# Side-chain replacements in a minibinder against a Thermoprotei SWIM-type domain-containing protein

Target, the SWIM-type domain-containing protein: MKRPKWLDEGEVRRARREAWKIVKESLRGERTDSLAAAIIELYRDVPRRSWIVRAVTRLLLGTVDRVTRRTWRVYGVPALGDWYAWYVVSLEGGKYVCSCFSTRWGHVRRKRICTHIAAVILRRRQRLIEEYLSSEPSTP

Starting binder: MKKKDFTDEQYEKIMDKFAEKFVDKYAKSINKSGGSSSISKEEYEKLKKPVKHRLKEILSSELD

Predicted structure:
């Protein structure tokens, strides 16, 4: 059985390097796909490049798994400081909630969103844009 | 000049390119009773406005 990529430190380092490239290209307007749009919008709210890079790294490793329309499983990446094997992110009343906020470490994070939530936001935005672009236009 | 202004410029550039993809799809599907699939550059740009508005709504709808 092959080990998950997010448990392999070499794979995580490679994904982080690629994430830096993707974020840099997005912020420069050199990348115009759905992920770039999601990154740019997130950066407008949280202008922290390394924080966004960490979220993109989680995406590239394939850690974000949609369970329902409003619930995601995000697998933990030890090389990124994760303690648990996976986290639950849910969208409740227009607010993202992550199970990491219910841990001892999570309760000290005041109102800031974690990179598990950030990864879900990026994936959700990417999917919504792709769905819009693939929908059939109607006659005005 | 602020980082926000710099980011807003890149944001609009990306939204323009996304809107172009949708407008191109629409132009191909436009019914033939109105003429050819060739539309003026001015008309093309006018069609991009509502598409950009919708894309921005999608990206800002994290509340749902």
């Amino acid at each position: 059985m092959k080990r998950p990529k997010w448990l392999d430190e070499g794979e995580v380092r490679r994904a982080r390097r690629e994430a830096w490239k993707i974020v840099k290209e997005s912020l420069r307007g050199e990348r115009t796909d759905s992920l770039a749009a999601a990154i740019i919008e997130l950066y407008r709210d949280v202008p922290r490049r390394s924080w966004i890079v960490r979220a993109v790294t989680r995406l590239l490793l394939g850690t974000v798994d949609r369970v329902t329309r409003r619930t995601w499983r995000v697998y933990g990446v030890p090389a990124l400081g994760d303690w648990y094997a996976w986290y639950v992110v849910s969208l409740e009343g227009g607010k993202y909630v992550c199970s990491c906020f219910s841990t001892r470490w999570g309760h000290v994070r005041r109102k800031r969103i974690c990179t598990h939530i950030a990864a879900v936001i990026l994936r959700r935005r990417q999917r919504l844009i792709e769905e819009y672009l693939s929908s059939e236009p109607s006659t005005p | 000049m602020k980082k926000k202004d710099f980011t807003d410029e890149q944001y609009e550039k990306i939204m323009d390119k996304f809107a172009e993809k949708f407008v191109d799809k629409y132009a191909k599907s436009i019914n033939k009773s109105g003429g050819s699939s060739s539309i003026s550059k001015e008309e093309y740009e006018k069609l991009k406005k509502p598409v950009k508005h919708r894309l921005k709504e999608i990206l800002s709808s994290e509340l749902d």

All structures were computed, and every binding outcome is a prediction drawn from their interfaces rather than a measurement.

## 1. Y26M and V51D

Y26M with V51D rendered the binder less potent in the prediction. In the parent, the starting design, Y26 lay against target P137 and P140, and V51 grazed target Y132. The mutant could not be placed reliably, but losing a ring beside prolines and adding charge beside an aromatic residue were both plausible costs.

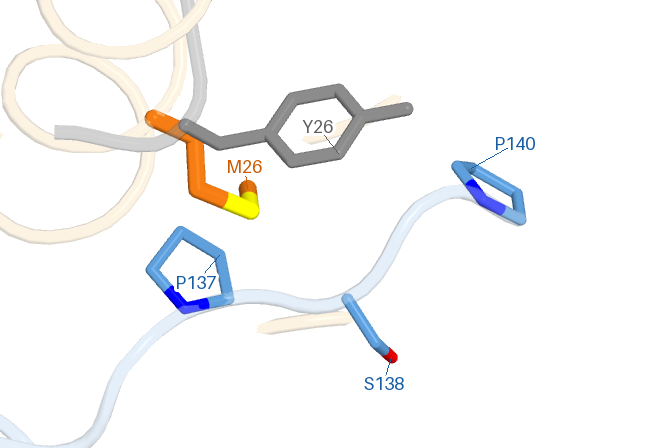
Y26M overlaid on the parent's pose near target P137, S138 and P140, with the old side chain gray, the new one orange and target residues blue. The close-ups each come from a single predicted structure, whose polar contacts are dashed; the text follows the consensus of the predictions, so the two can differ.

## 2. Y11H and E62W

Per the model, binding after Y11H and E62W moved downward from the parent. Y11 had contacted target I40, E41 and R44, while E62 had hydrogen-bonded to target Y96 and formed salt bridges with R124 and R125. No dependable pose emerged, though tryptophan could not have supplied the negative charge that suited those arginines.

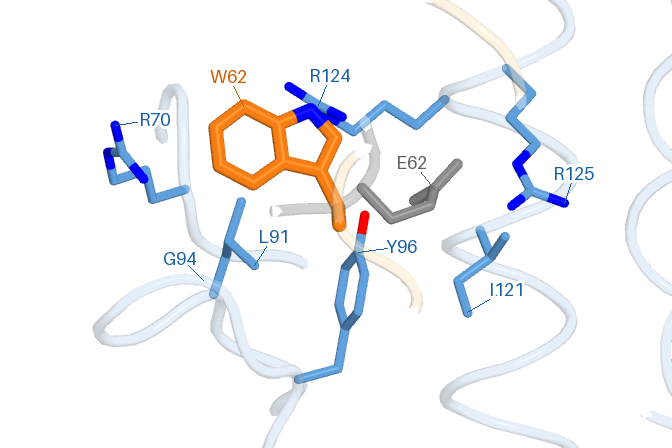
E62W among target Y96, R124 and R125.

## 3. Y26L, L59E and L63V

Y26L, L59E and L63V likely made the binder looser than the parent, and left its placement uncertain. Y26 had covered the target prolines, and loop residue L63 had touched target G94. L59, in the second helix, had nestled among target A37, E41, R125 and I129, where a glutamate might suffer from burial and from repulsion by E41.

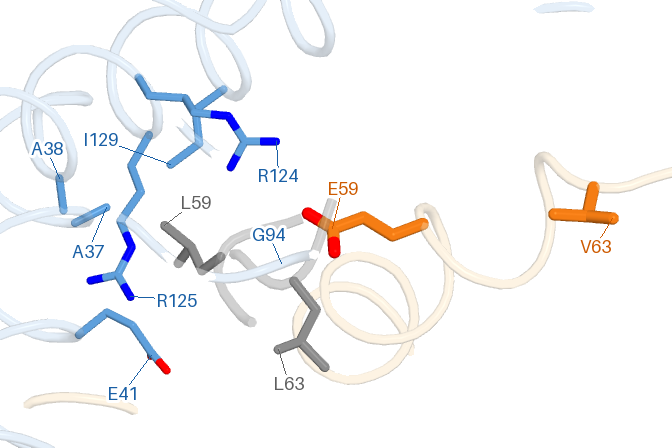
L59E and L63V overlaid on the parent's pose near target A37, E41, G94, R125 and I129.

## 4. Y11T and Y26Q

Y11T with Y26Q rendered the binder more potent in the model, and this mutant became the parent. T11 exchanged the tyrosine's broad contacts for a hydrogen bond to target R44. Q26 kept target P137, lost P140 and hydrogen-bonded to the S138 backbone. Binder T7 and I14 also gained target I40 and T32, respectively, so the smaller residue 11 may have let the first helix settle closer.

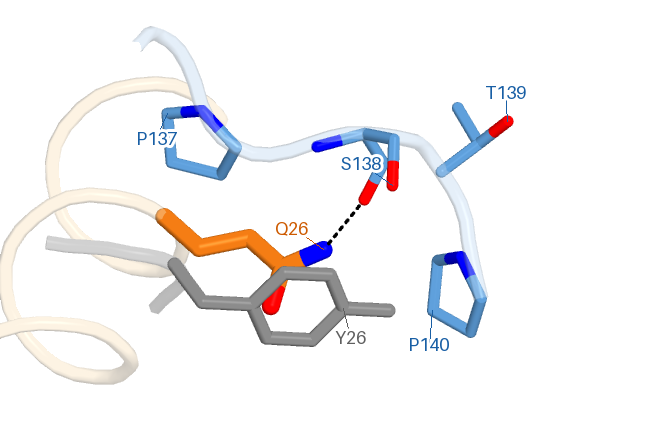
Y26Q beside target P137 through P140.

## 5. K3R, L59M and D64N

Modelled binding moved downward after K3R, L59M and D64N. R3 preserved the lysine's contacts with target Y43 and P47. M59 retained most of the leucine's, but no longer packed against target R125. Neutral N64 lost the aspartate's salt bridges to target R69, R70 and R124, a possible cost that new contacts from binder E62 and L63 did not offset.

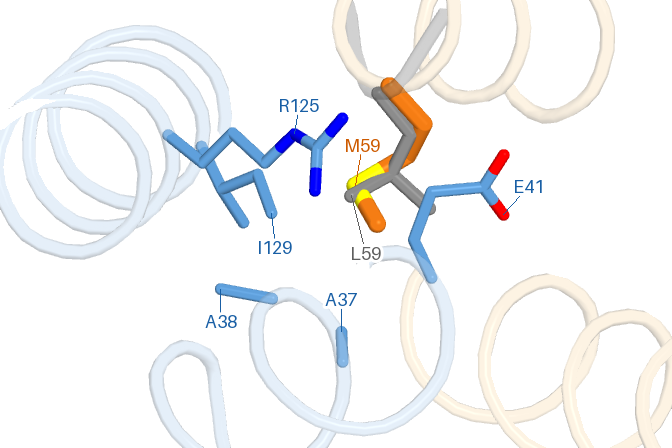
L59M among target A37, E41, R125 and I129.

## 6. K25T, Q26Y and R54I

K25T, Q26Y and R54I likely made the binder far looser than the parent, with no trustworthy pose. K25 had hydrogen-bonded to the backbone of target L133 and S135, which threonine was probably too short to reach. R54 had rested on target Y132. Tyrosine gave up the glutamine at 26 but had been accommodated in the starting design, casting more suspicion on the other replacements.

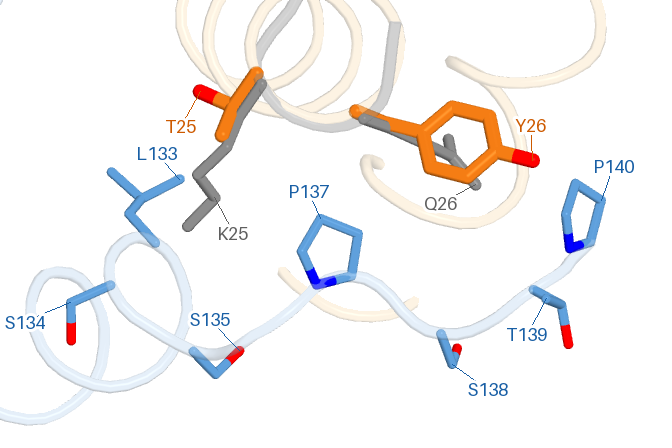
Q26Y and K25T overlaid on the parent's pose along target L133, S135, P137 and S138.

## 7. L55K and L63Q

L55K with L63Q rendered the binder much less potent in the prediction, and its position was unresolved. L55 had packed against target Y132 and L133, a hydrophobic surface presumably ill suited to a charged amine. L63 had bonded to target R124 through its backbone, which glutamine could in principle also do.

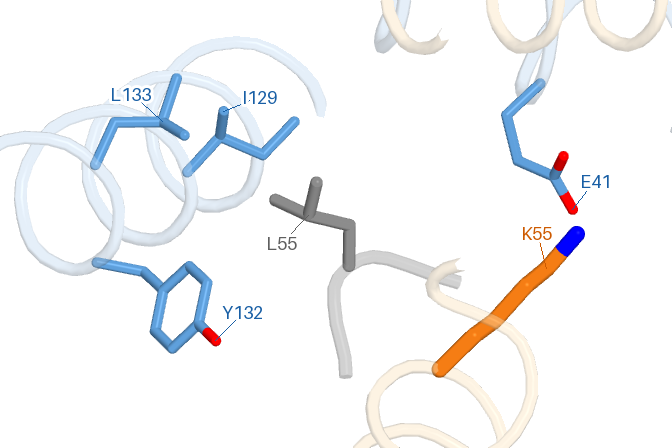
L55K overlaid on the parent's pose near target I129, Y132 and L133.

## 8. F18H and I58M

Per the model, binding fell steeply after F18H and I58M. F18 had spanned target T32, D33, S34, I129 and L133, and I58 had met target L128 and Y132. No reliable complex was obtained, but a smaller, more polar ring and a more flexible chain may both have filled these sites poorly.

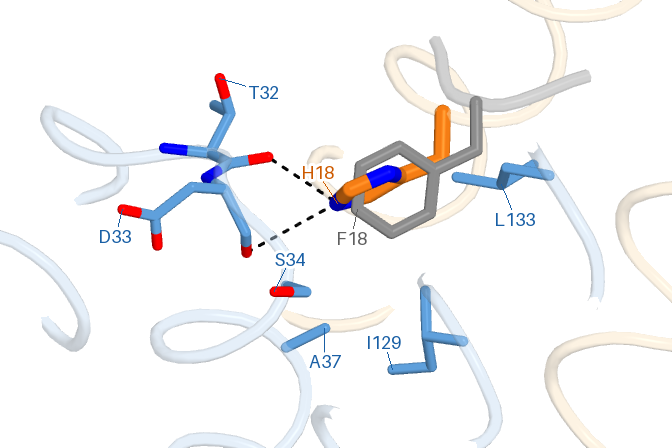
F18H among target T32, D33, S34, I129 and L133.

## 9. Q10I and F22Y

Q10I with F22Y likely made the binder tighter, and both were carried forward. Q10 had touched only target I40, whereas I10 also reached L27 and G29, suggesting that a branched hydrocarbon suited this patch. Y22 kept target Y132 and P137 but lost L133, and binder F6 gained target Y43. The added contacts pointed toward I10, although it was not tested alone.

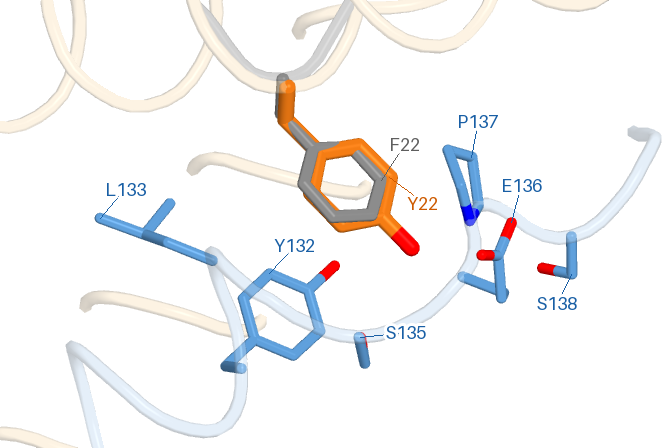
F22Y beside target Y132, L133 and P137.

## 10. F6Y and L55Y

F6Y with L55Y rendered the binder far less potent than the parent in the model. Y6 kept target L27 and hydrogen-bonded to its backbone, but lost Y43. Residue 55 shifted from target Y132 to A37. Binder I10, I14 and F18 each lost a contact, suggesting that the added bulk disturbed the first helix's seating.

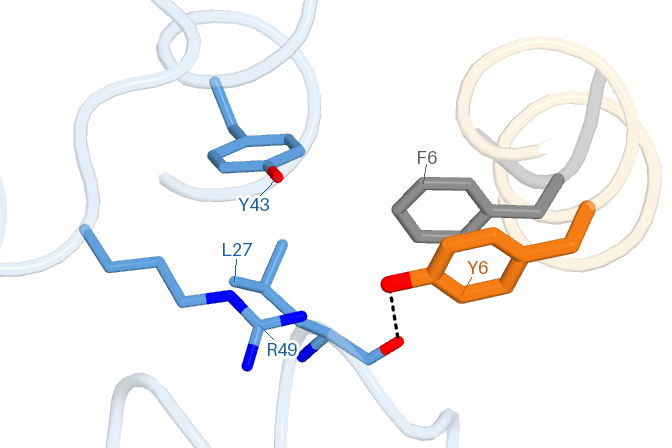
F6Y near target L27 and Y43.

## 11. K13E and F18N

Predicted binding moved downward after K13E and F18N. K13 had hydrogen-bonded to the backbone of target G29 and leaned on T32, whereas E13 only brushed G29. N18 kept target L133 and bonded to the T32 backbone, but surrendered D33, S34 and I129. Together with F18H, this suggested that polar groups substituted poorly for the phenyl ring.

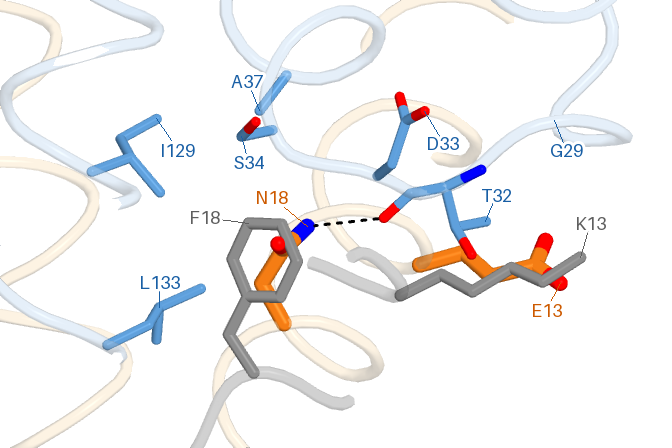
F18N and K13E near target G29, T32, I129 and L133.

## 12. F6V, T7W and I58A

F6V, T7W and I58A likely made the binder looser. V6 lost target L27 and Y43, which W7 took over while giving up the threonine's contact with I40 and hydrogen bond to R44. A58 retained target L128 but lost I129 and Y132. Both shortened side chains probably left hydrophobic surface uncovered, and a new salt bridge from binder D5 to target R44 did not compensate.

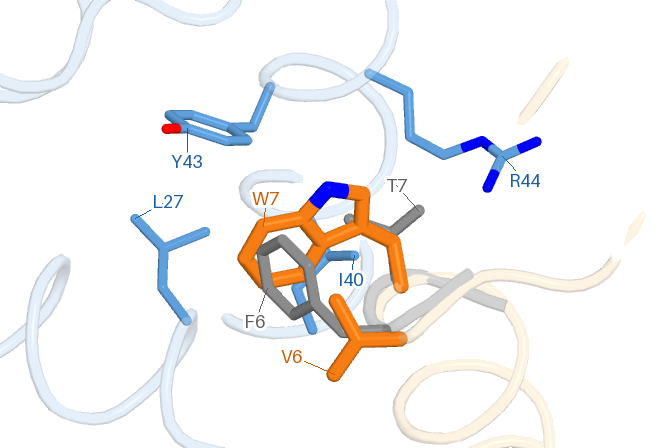
T7W and F6V near target L27, I40, Y43 and R44.

## 13. K3S and Y22V

K3S with Y22V left the binder about as potent as the parent in the prediction, and the parent was retained. S3 lost target Y43 and P47, while V22 only skimmed target Y132 and L133 in place of the tyrosine's packing on Y132 and P137. The contacts did not explain this tolerance, but neither original side chain appeared essential here.

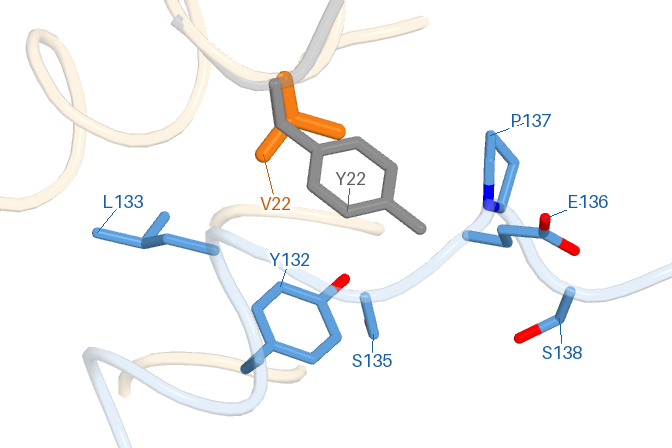
Y22V beside target Y132, L133 and P137.

## 14. I10V and Y22W

Per the model, binding moved downward after I10V and Y22W. V10, one carbon shorter, kept target G29 and I40 but no longer reached L27. W22 kept target P137 and traded Y132 for L133 and S135, while binder S61 lost its backbone hydrogen bond to target R124. Either the shortened chain or the larger ring could have been responsible.

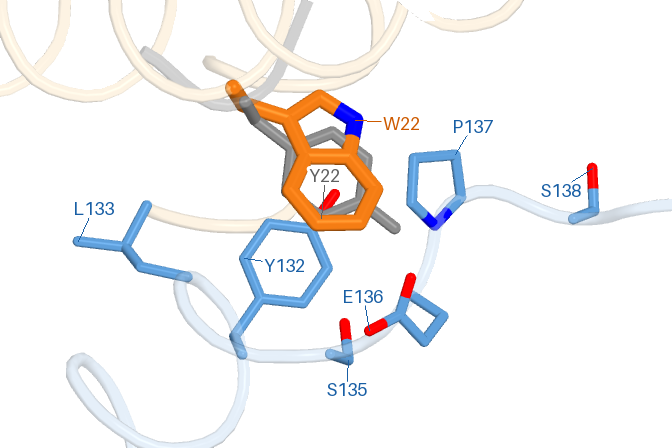
Y22W near target Y132, L133, S135 and P137.

## 15. K3E and I10E

K3E with I10E likely made the binder much looser than the parent, and no credible pose was found. K3 had contacted target Y43 and P47, but serine had been tolerated there. The more probable liability was a carboxylate at position 10, facing the nonpolar patch of target L27, G29 and I40.

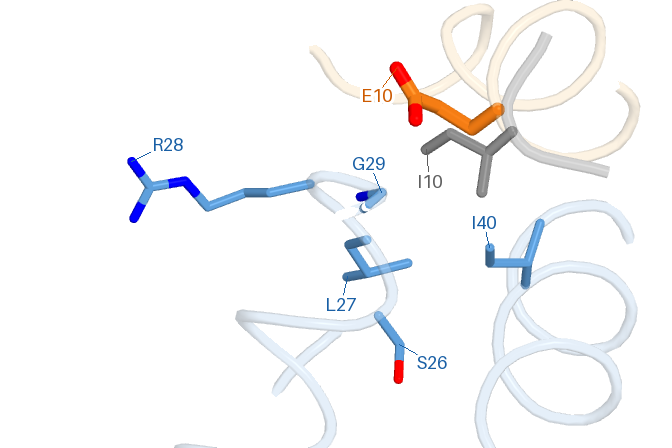
I10E near target L27, G29 and I40.

## 16. K2L, T7I and Q26W

K2L, T7I and Q26W rendered the binder more potent in the model, and the mutant became the parent. Where K2 had made no lasting contact, L2 packed against target L27 and Y43 and hydrogen-bonded to Y43 through its backbone. I7 traded target I40 and a hydrogen bond to R44 for packing on Y43 and R44. W26 extended the glutamine's reach across target P137 through P140 and hydrogen-bonded to T139. Broader nonpolar coverage at both sites plausibly explained the shared gain.

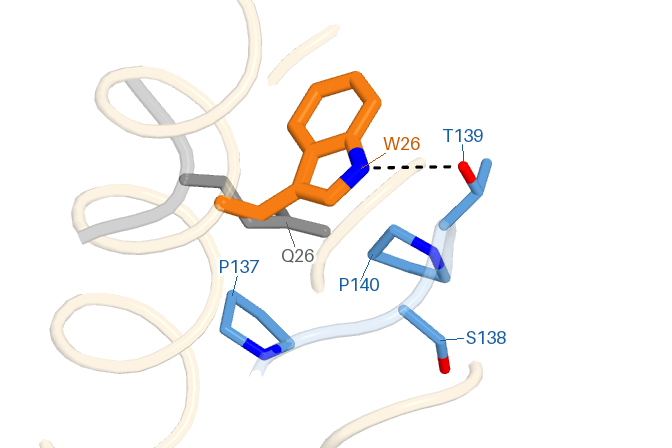
Q26W along target P137, S138, T139 and P140.

## 17. V51T and D64Q

Modelled binding moved downward from the parent after V51T and D64Q. T51 kept target Y132 but lost P140, perhaps because a hydroxyl suited the proline less than a methyl did. D64 had lain against target K95, whereas uncharged Q64 only grazed target R69, R70 and R124. Binder I14 and K17 also lost contacts.

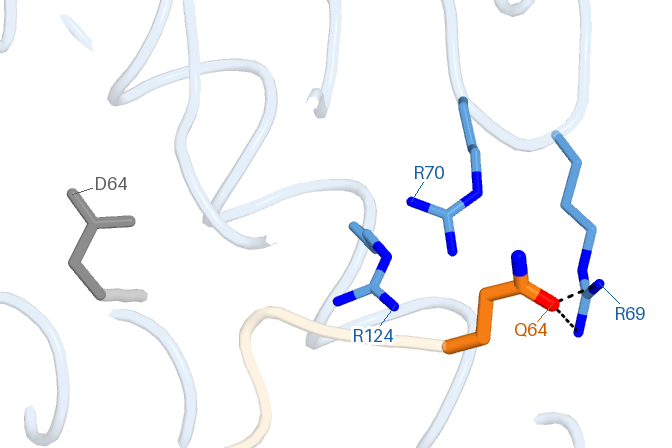
D64Q near target R69, R70 and R124, with the parent overlaid on the mutant's pose.

## 18. V51T and L59A

V51T with L59A likely made the binder looser, so the parent stood. T51 again lost target P140, and binder W26 lost target T139. A59 preserved the backbone hydrogen bond to target R125 but none of the leucine's packing on A37, E41, R125 and I129, presumably leaving a gap.

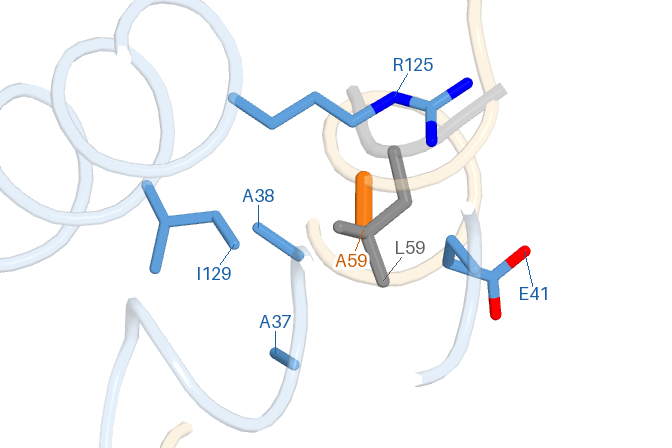
L59A among target A37, E41, R125 and I129.

## What the predictions favored

The best design was mutant 16, which differed from the start by K2L, T7I, Q10I, Y11T, F22Y and Y26W. It was predicted to bind far better than the start, through a confidently modelled interface.

Final binder: MLKKDFIDEITEKIMDKFAEKYVDKWAKSINKSGGSSSISKEEYEKLKKPVKHRLKEILSSELD

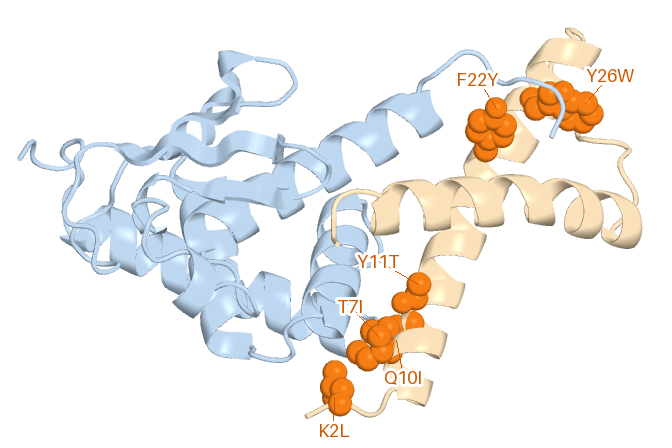
The final complex, with the target pale blue, the binder pale orange and side chains differing from the start as orange spheres.

Because replacements came in groups, individual preferences remained inferences. The predictions favored a hydrophobic center of binder F18, L55, I58 and L59, facing target A37, L128, I129, Y132 and L133. On one flank they favored nonpolar L2, F6, I7 and I10 around target L27, R28, I40 and Y43. On the other they favored W26 and V51 against the target's P137–P140 loop.

The favored polar residues were binder T11 and D8 at target R44, lysines at 13 and 25 reaching the target backbone, and acids at 62 and 64 near basic target residues. Positions 3 and 22 tolerated smaller side chains. The changes to avoid, on these predictions, were charge at 10, 51, 55 or 59, polar residues at 18, shortening at 6, 58 or 59, tyrosines at 6 and 55 together, and loss of the C-terminal acids.